# Redesigning a minibinder against a Paenibacillus zinc-finger protein

Our target was a zinc-finger-containing protein from Paenibacillus.

Target sequence: MDADPTGPCTLHEAWHAGEVTNTTHNPQGGINMNVNCTYCGNPAGCMSSKEWYGRDYGSNIYYCRPCDAYVGTHKGSFTPLGTLANKELRALRSKAHAVIDPYWRRMGYNRKTVYRLLGEYMGTAPNDTHIGMFNNEQCQKVIDGFQAFMKKPVKTG

Starting minibinder: MSKYKLSEEEQDEIIKDALRVLKKKGYDESRFFIADVAYDIFAIMFPEAEDSELYELASELYDRL

This is the structural model for those sequences.
């Protein structure tokens, strides 16, 4: 339910609240982000890249152990790179990339054009047309039909 | 062609880090999942790279394995 506080990476505890400023919850733009698991909705755990990789990349990882899902952050940041993704979703996203990216990497299409056409095929707005944000169903739709969509005649004007 | 390139030595170091993660999590150590973890590392190393540029780096590493 909504009784659980978010983010074990919260830098502040209730007893730090001698002067309440909102930094104890850091719901916006702070050092700690409220990041929940995509699958169960519970607060994600957080650890350093050093603990996760064994080498210090200067970043953090949000993880959900029951759902076996995770996502990293940029260096020096607690802002997640995307949503937590489990093993199956990560594999589907990789396969979707393998279908989409050859068009602009090897087949002569402009990258912006390929991603505009992807948005057209998927029915997604430009700010939602990122493979790293696609769910399982969206990735499968790319895998199943994007090539056929791209073979349709192009109409100008 | 991506402007991001790694030497084989750099790739080997990333592979070692990826394997460490997979072993701790009990995942199979297939080249598919090694490249998946490497993708996340590349996102940290190259914050200005597009998703598809990061995927190309991971694919080059995948193809080597």
């Amino acid at each position: 339910m909504d009784a659980d506080p978010t983010g074990p990476c919260t830098l502040h505890e209730a007893w730090h609240a001698g002067e309440v400023t909102n930094t104890t919850h850091n719901p916006q733009g702070g050092i700690n982000m409220n990041v929940n698991c995509t699958y169960c909705g519970n607060p994600a755990g957080c650890m350093s890249s050093k603990e996760w990789y064994g080498r210090d990349y200067g970043s953090n990882i949000y993880y959900c152990r029951p759902c076996d899902a995770y996502v990293g952050t940029h260096k020096g940041s607690f802002t997640p790179l995307g949503t937590l993704a489990n093993k199956e979703l990560r594999a589907l996203r990789s396969k979707a990339h393998a279908v989409i990216d050859p068009y602009w990497r090897r087949m002569g299409y402009n990258r912006k054009t390929v991603y505009r056409l992807l948005g057209e095929y998927m029915g997604t707005a430009p700010n939602d047309t990122h493979i790293g944000m696609f769910n399982n169903e969206q990735c499968q739709k790319v895998i199943d039909g994007f090539q056929a969509f791209m073979k349709k005649p192009v109409k100008t004007g | 062609m991506s402007k991001y390139k790694l030497s084989e030595e750099e790739q080997d170091e990333i592979i070692k880090d990826a394997l460490r993660v997979l072993k701790k999590k009990g995942y199979d150590e297939s080249r598919f999942f090694i490249a998946d973890v490497a993708y996340d590392i590349f996102a940290i190393m190259f914050p200005e790279a597009e998703d598809s540029e990061l995927y190309e780096l991971a694919s080059e590493l995948y193809d080597r394995l």

All the structures here were computed, and every effect on binding was inferred from those models rather than measured.

## Trial 1: D36E and Y55F

We began with D36E in the binder's helix 2 and Y55F in helix 3, a pair predicted to weaken binding. The longer E36 kept the salt bridge to target R90, but binder D40 lost its own, so the extra carbon may have disturbed a shared grip on that arginine. F55 still lay against target H97 and added D101. We kept the starting sequence as our working design.

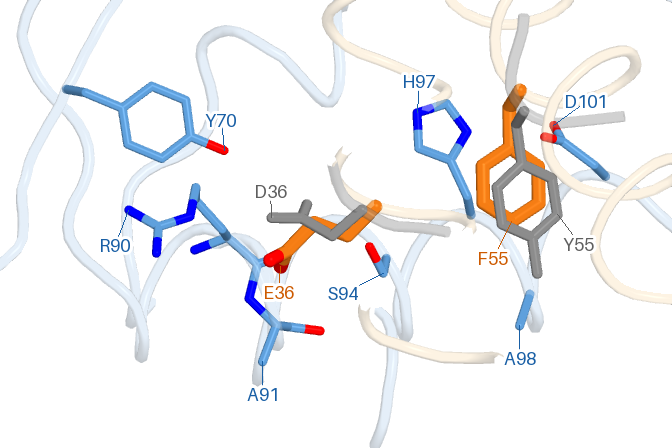
D36E and Y55F near target R90, H97 and D101, with old side chains gray, new ones orange and target residues blue. In every panel, a dashed line is a polar contact in that particular model; the description keeps to bonds found in a majority of the models.

## Trial 2: D17Y and F32S

With D17Y in helix 1 and F32S in helix 2, predicted binding was sharply reduced. The binder could no longer be placed reliably, so we had only the old contacts to read. D17 had made a salt bridge to target R55 and a hydrogen bond to Y57, while F32 had covered target A91 and S94. Losing either the charge or that nonpolar cover could have been responsible.

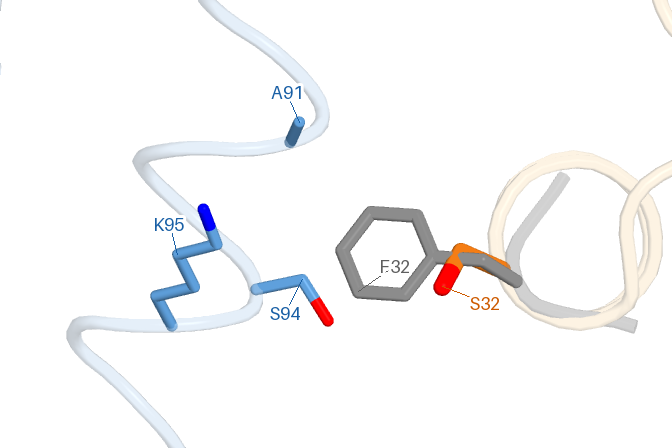
F32S beside target A91, S94 and K95, with the variant overlaid on the earlier pose.

## Trial 3: D17E and V37Y

Next came D17E with V37Y in helix 2, and this variant came out far behind in the prediction, again without a trustworthy binding position. Glutamate preserved the charge that had faced target R55, whereas tyrosine added bulk where valine had met target Y53. Crowding at 37 seemed the likelier cause, though it was not tested alone.

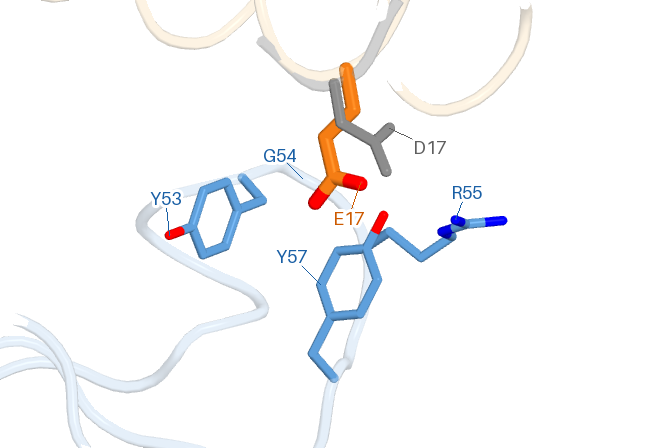
D17E near target Y53, R55 and Y57, superimposed on the earlier pose.

## Trial 4: K24R and Y39E

K24R in helix 1 and Y39E in helix 2 were together predicted to strengthen binding. R24 made the same hydrogen bond as lysine to the backbone of target E51. E39 only grazed target H97, where tyrosine had had no consistent partner. These contacts did not explain the gain, but both mutations entered the working design.

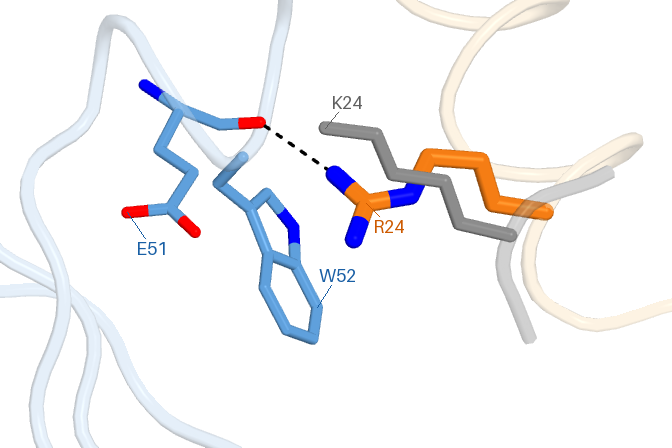
K24R alongside target E51 and W52.

## Trial 5: K25R, F33M, I44M and D51L

We then changed all three helices with K25R, F33M, I44M and D51L, and the modelled interface deteriorated badly. R25 kept the salt bridge to target D68, but the binder shifted. M33 left target K87 for R90 and S94, M44 left target Y57 and K75, and binder Y27 lost its hydrogen bond to target D68. L51 settled against target H130. No single mutation could be blamed.

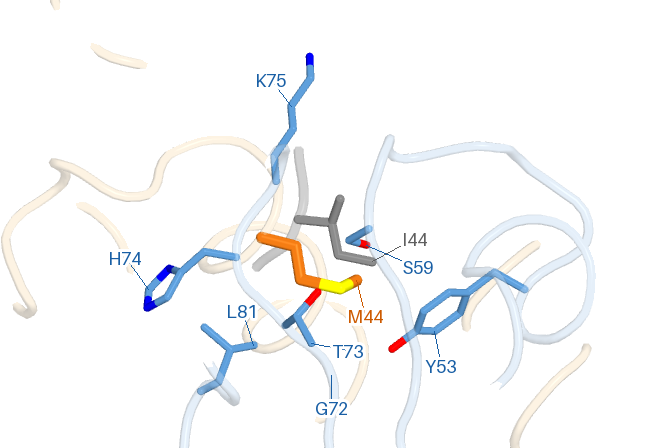
I44M among target Y53, S59, K75 and L81.

## Trial 6: Y27W

Y27W, in the loop after helix 1, was predicted to improve binding. Tryptophan kept tyrosine's hydrogen bond to target D68 and its contact with K87, and also reached target Y70, N86 and R90. Next door, binder D28 gained a salt bridge to target K87. The larger ring probably filled this site better while still offering a hydrogen-bond donor, and we carried it forward.

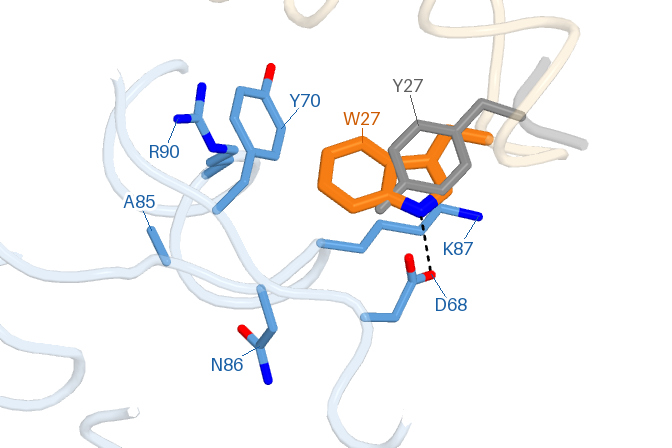
Y27W with target D68, Y70, N86, K87 and R90.

## Trial 7: K23R, F33L, D51E and S52F

The combination of K23R, F33L, D51E and S52F came out ahead in the prediction and became the working design. In helix 1, R23 had no lasting contact. L33 met target K87, R90 and A91 just as phenylalanine had. In helix 3, binder E51 kept a hydrogen bond to target H130, and F52 took serine's place against target R111. Binder F32 added target K95, but with so few new partners the source of the gain remained unclear.

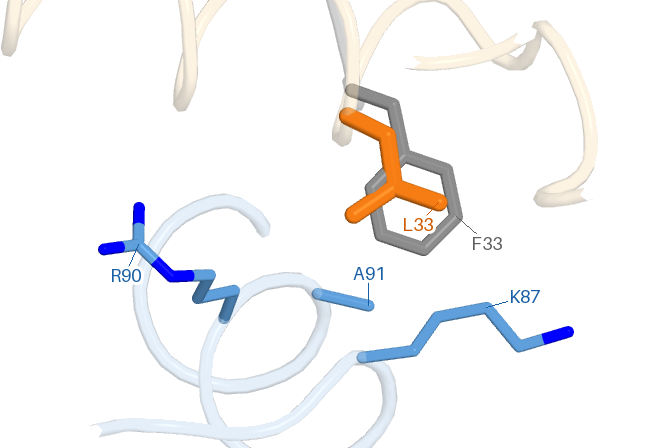
F33L facing target K87, R90 and A91.

## Trial 8: L33S and E51D

When we made L33S and E51D in the binder, predicted binding was greatly reduced. Serine lost all of leucine's contacts with target K87, R90 and A91, and the shorter D51 lost the hydrogen bond to target H130. Lysine and arginine have long nonpolar stems, which probably favored a hydrophobic partner at 33, although either mutation could have contributed.

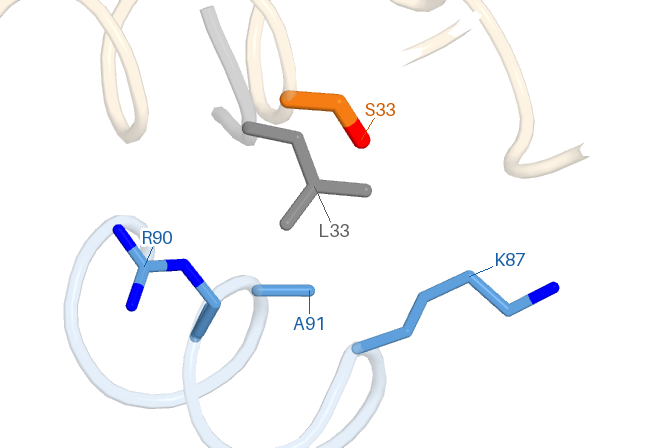
L33S next to target K87, R90 and A91.

## Trial 9: F32L and I41F

Two helix 2 mutations, F32L and I41F, were predicted to impair binding severely. L32 stayed on target S94 and K95 but lost its backbone hydrogen bond to S94, and F41 stayed on target Y53 and Y57. In helix 1, E13 lost its salt bridge to target R55, and V21 left target W52. Both swaps were hydrophobic, which suggested that shape mattered too.

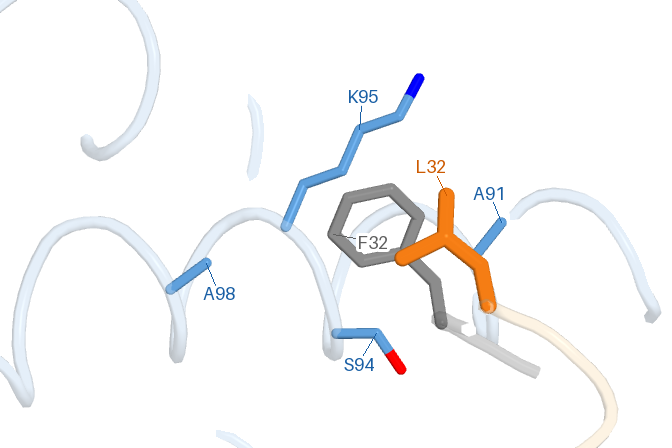
F32L near target A91, S94, K95 and A98.

## Trial 10: E39M

With E39M alone, predicted binding was essentially unchanged. Glutamate had only brushed target H97, and methionine found no regular partner, so the charge at 39 appeared to matter little. The working design kept E39.

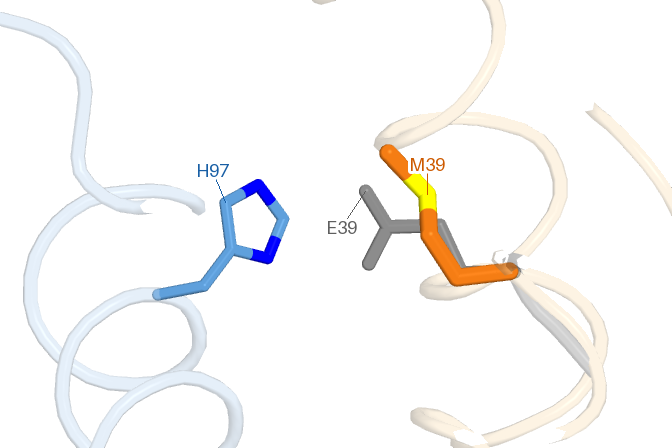
E39M and target H97.

## Trial 11: R24E and E51F

The binder mutations R24E and E51F came out about level in the prediction and were not kept. E24 gave up arginine's hydrogen bonds to the backbone of target E51 and W52, while F51 rested against target H130 instead of hydrogen bonding to it. New contacts, including binder Y55 with target Y115, may have offset those losses.

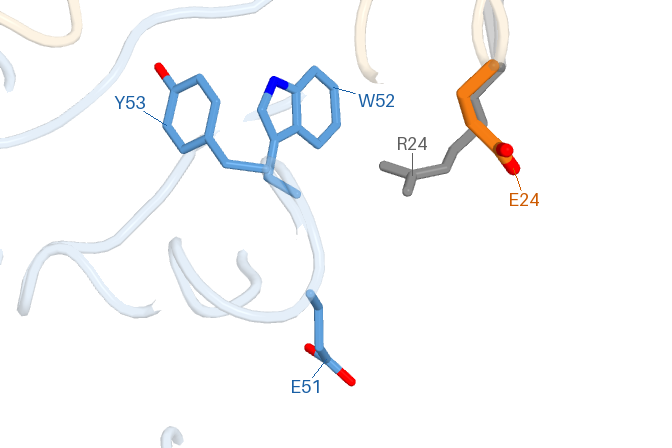
R24E beside target E51, W52 and Y53.

## Trial 12: W27Y, D36S, E39M and F52G

After W27Y, D36S, E39M and F52G, the modelled interface deteriorated. Tyrosine surrendered tryptophan's reach to target Y70, N86 and R90. S36 made a hydrogen bond to target R90 in place of a salt bridge, and G52 scarcely met target R111. Reversing trial 6 probably cost something, but the other losses could not be separated from it.

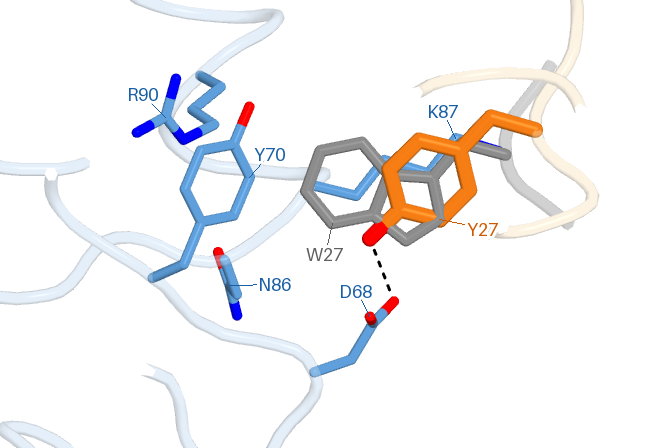
W27Y among target D68, Y70, N86, K87 and R90.

## Trial 13: A35I and M45I

We next put A35I and M45I into helix 2, and predicted binding was improved. Like their predecessors, I35 skimmed target S94 and I45 leaned on target Y57. Helix 1 gained packing against target W52, Y53 and R55, although some polar contacts disappeared. The stiffer, branched side chains may have adjusted the binder's seating, but the local contacts offered no clear explanation. Both joined the working design.

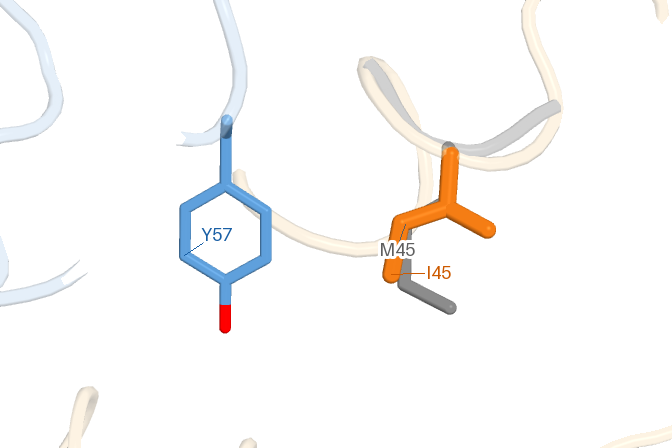
M45I beside target Y57.

## Trial 14: E13F

E13F, in helix 1, left predicted binding about the same. Phenylalanine gave up the salt bridge to target R55 but lay against both R55 and Y57. That looked like an even exchange of charge pairing for nonpolar contact, and E13 stayed.

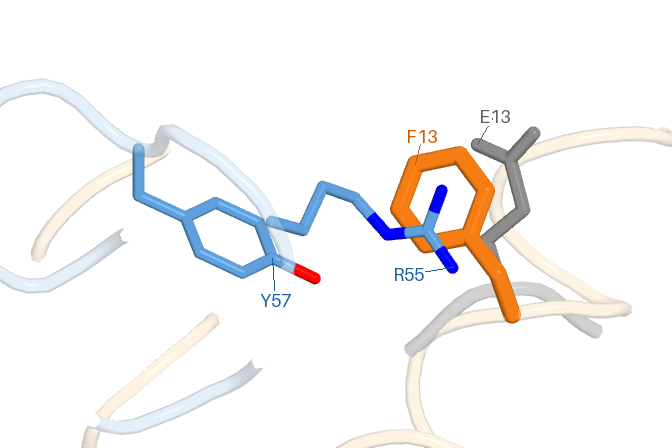
E13F near target R55 and Y57.

## Trial 15: K25F, D36P, E39N and E56Q

Together, K25F, D36P, E39N and E56Q were predicted to weaken binding drastically, and no dependable arrangement of the complex emerged. The set removed the charges that had paired K25 with target D68 and D36 with target R90, and neutralized helix 3's E56 beside target R105. Proline may also have distorted helix 2, since it cannot donate a backbone hydrogen bond.

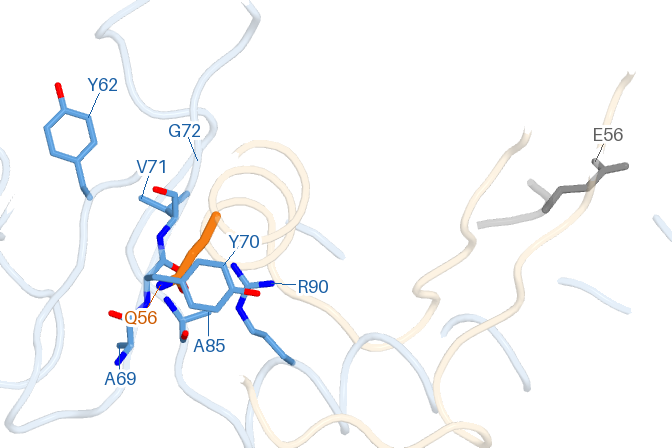
E56Q overlaid on the earlier pose, with target Y62, Y70, A85 and R90 drawn.

## Trial 16: D17E

We returned to D17E, now by itself, and predicted binding was effectively unchanged. Glutamate reproduced the salt bridge to target R55 and the hydrogen bond to Y57, while binder E10 replaced E13 as another partner of that arginine. This pointed to V37Y as the trouble in trial 3, though the surrounding sequence had since changed. We retained D17.

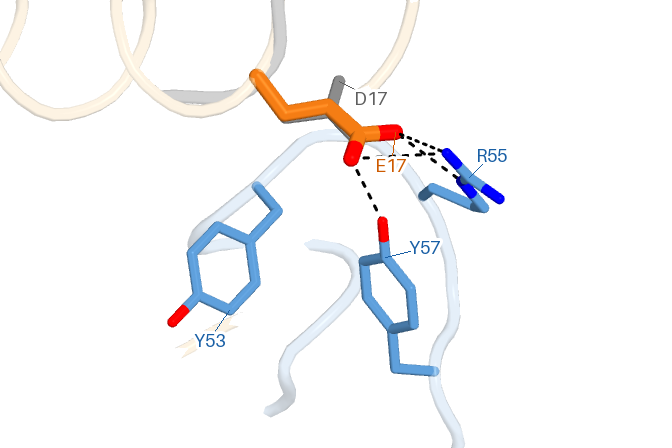
D17E with target Y53, R55 and Y57.

## Trial 17: F32Y and F52S

With F32Y and F52S, the modelled interface held roughly steady, and neither was adopted. Y32 kept the backbone hydrogen bond to target S94 that had vanished in the leucine variant, consistent with a preference for an aromatic ring. S52 still touched target W104 and R111 and added a hydrogen bond to R111, so a ring seemed dispensable there.

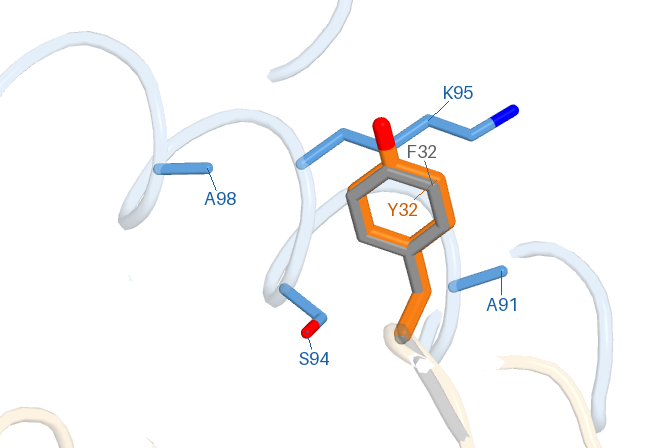
F32Y alongside target A91, S94, K95 and A98.

## Trial 18: K25A

K25A, in helix 1, came out behind in the prediction. Lysine had lain against target W52 and Y70 while forming a salt bridge to D68, which alanine hardly reached. Lysine's long stem and charged tip probably suited this mix of aromatic and acidic neighbors.

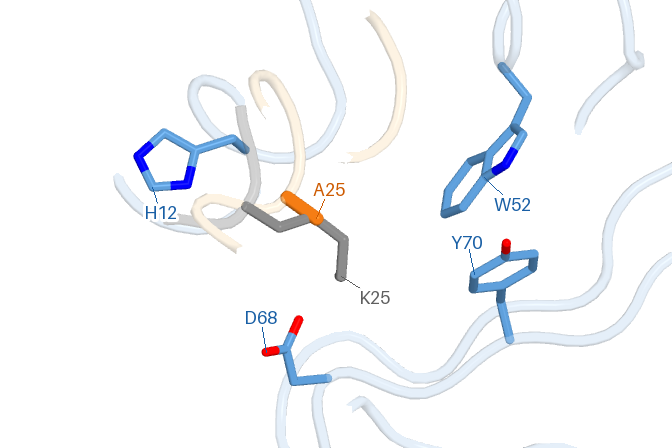
K25A near target W52, D68 and Y70.

## Trial 19: K25Y, D36L, E50Y and Y55F

K25Y, D36L, E50Y and Y55F were jointly predicted to impair binding greatly. Y25 and L36 still touched target W52 and R90, respectively, but neither could form the old salt bridge. The binder shifted, with Y50, in the loop before helix 3, meeting target P8, C9 and T10, and F55 losing target H97 and A98. The missing charge pairs may have helped hold the original alignment.

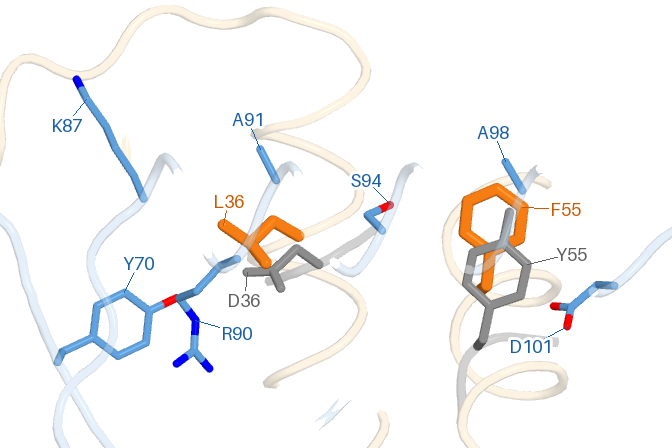
Y55F and D36L with target R90, S94, A98 and D101.

## What this target wanted from a binder

The best design was the one from trial 13, which came out far ahead of the start in the prediction and had a confidently modelled interface. It carried K23R, K24R, Y27W, F33L, A35I, Y39E, M45I, D51E and S52F.

Final sequence: MSKYKLSEEEQDEIIKDALRVLRRKGWDESRFLIIDVAEDIFAIIFPEAEEFELYELASELYDRL

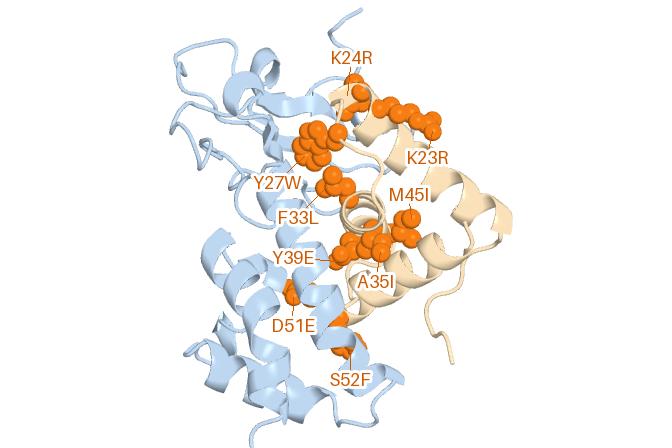
The final complex, with the target pale blue, the binder pale orange and side chains that differ from the start as orange spheres.

So what did the predictions favor? Single mutations gave the clearest answers: tryptophan at binder position 27, bonded to target D68 and spread across its neighbors, and lysine at 25, paired with the same aspartate.

With less certainty, they favored an acid at 17 for target R55, aspartates at 36 and 40 for target R90, an aromatic ring at 32 over target S94 and K95, and leucine at 33 against target K87, R90 and A91. Branched hydrophobic residues at 21, 41, 44 and 45 covered the target's W52, Y53 and Y57 patch, while binder E51 and Y55 engaged the surface around target H97. Binder positions 13, 24, 39 and 52 appeared more forgiving.

The predictions went against variants that removed the charges at 17, 25 or 36, put serine at 32 or 33, added bulky rings at 37 or 41, or introduced proline into helix 2, though most of those mutations were tested only in combination.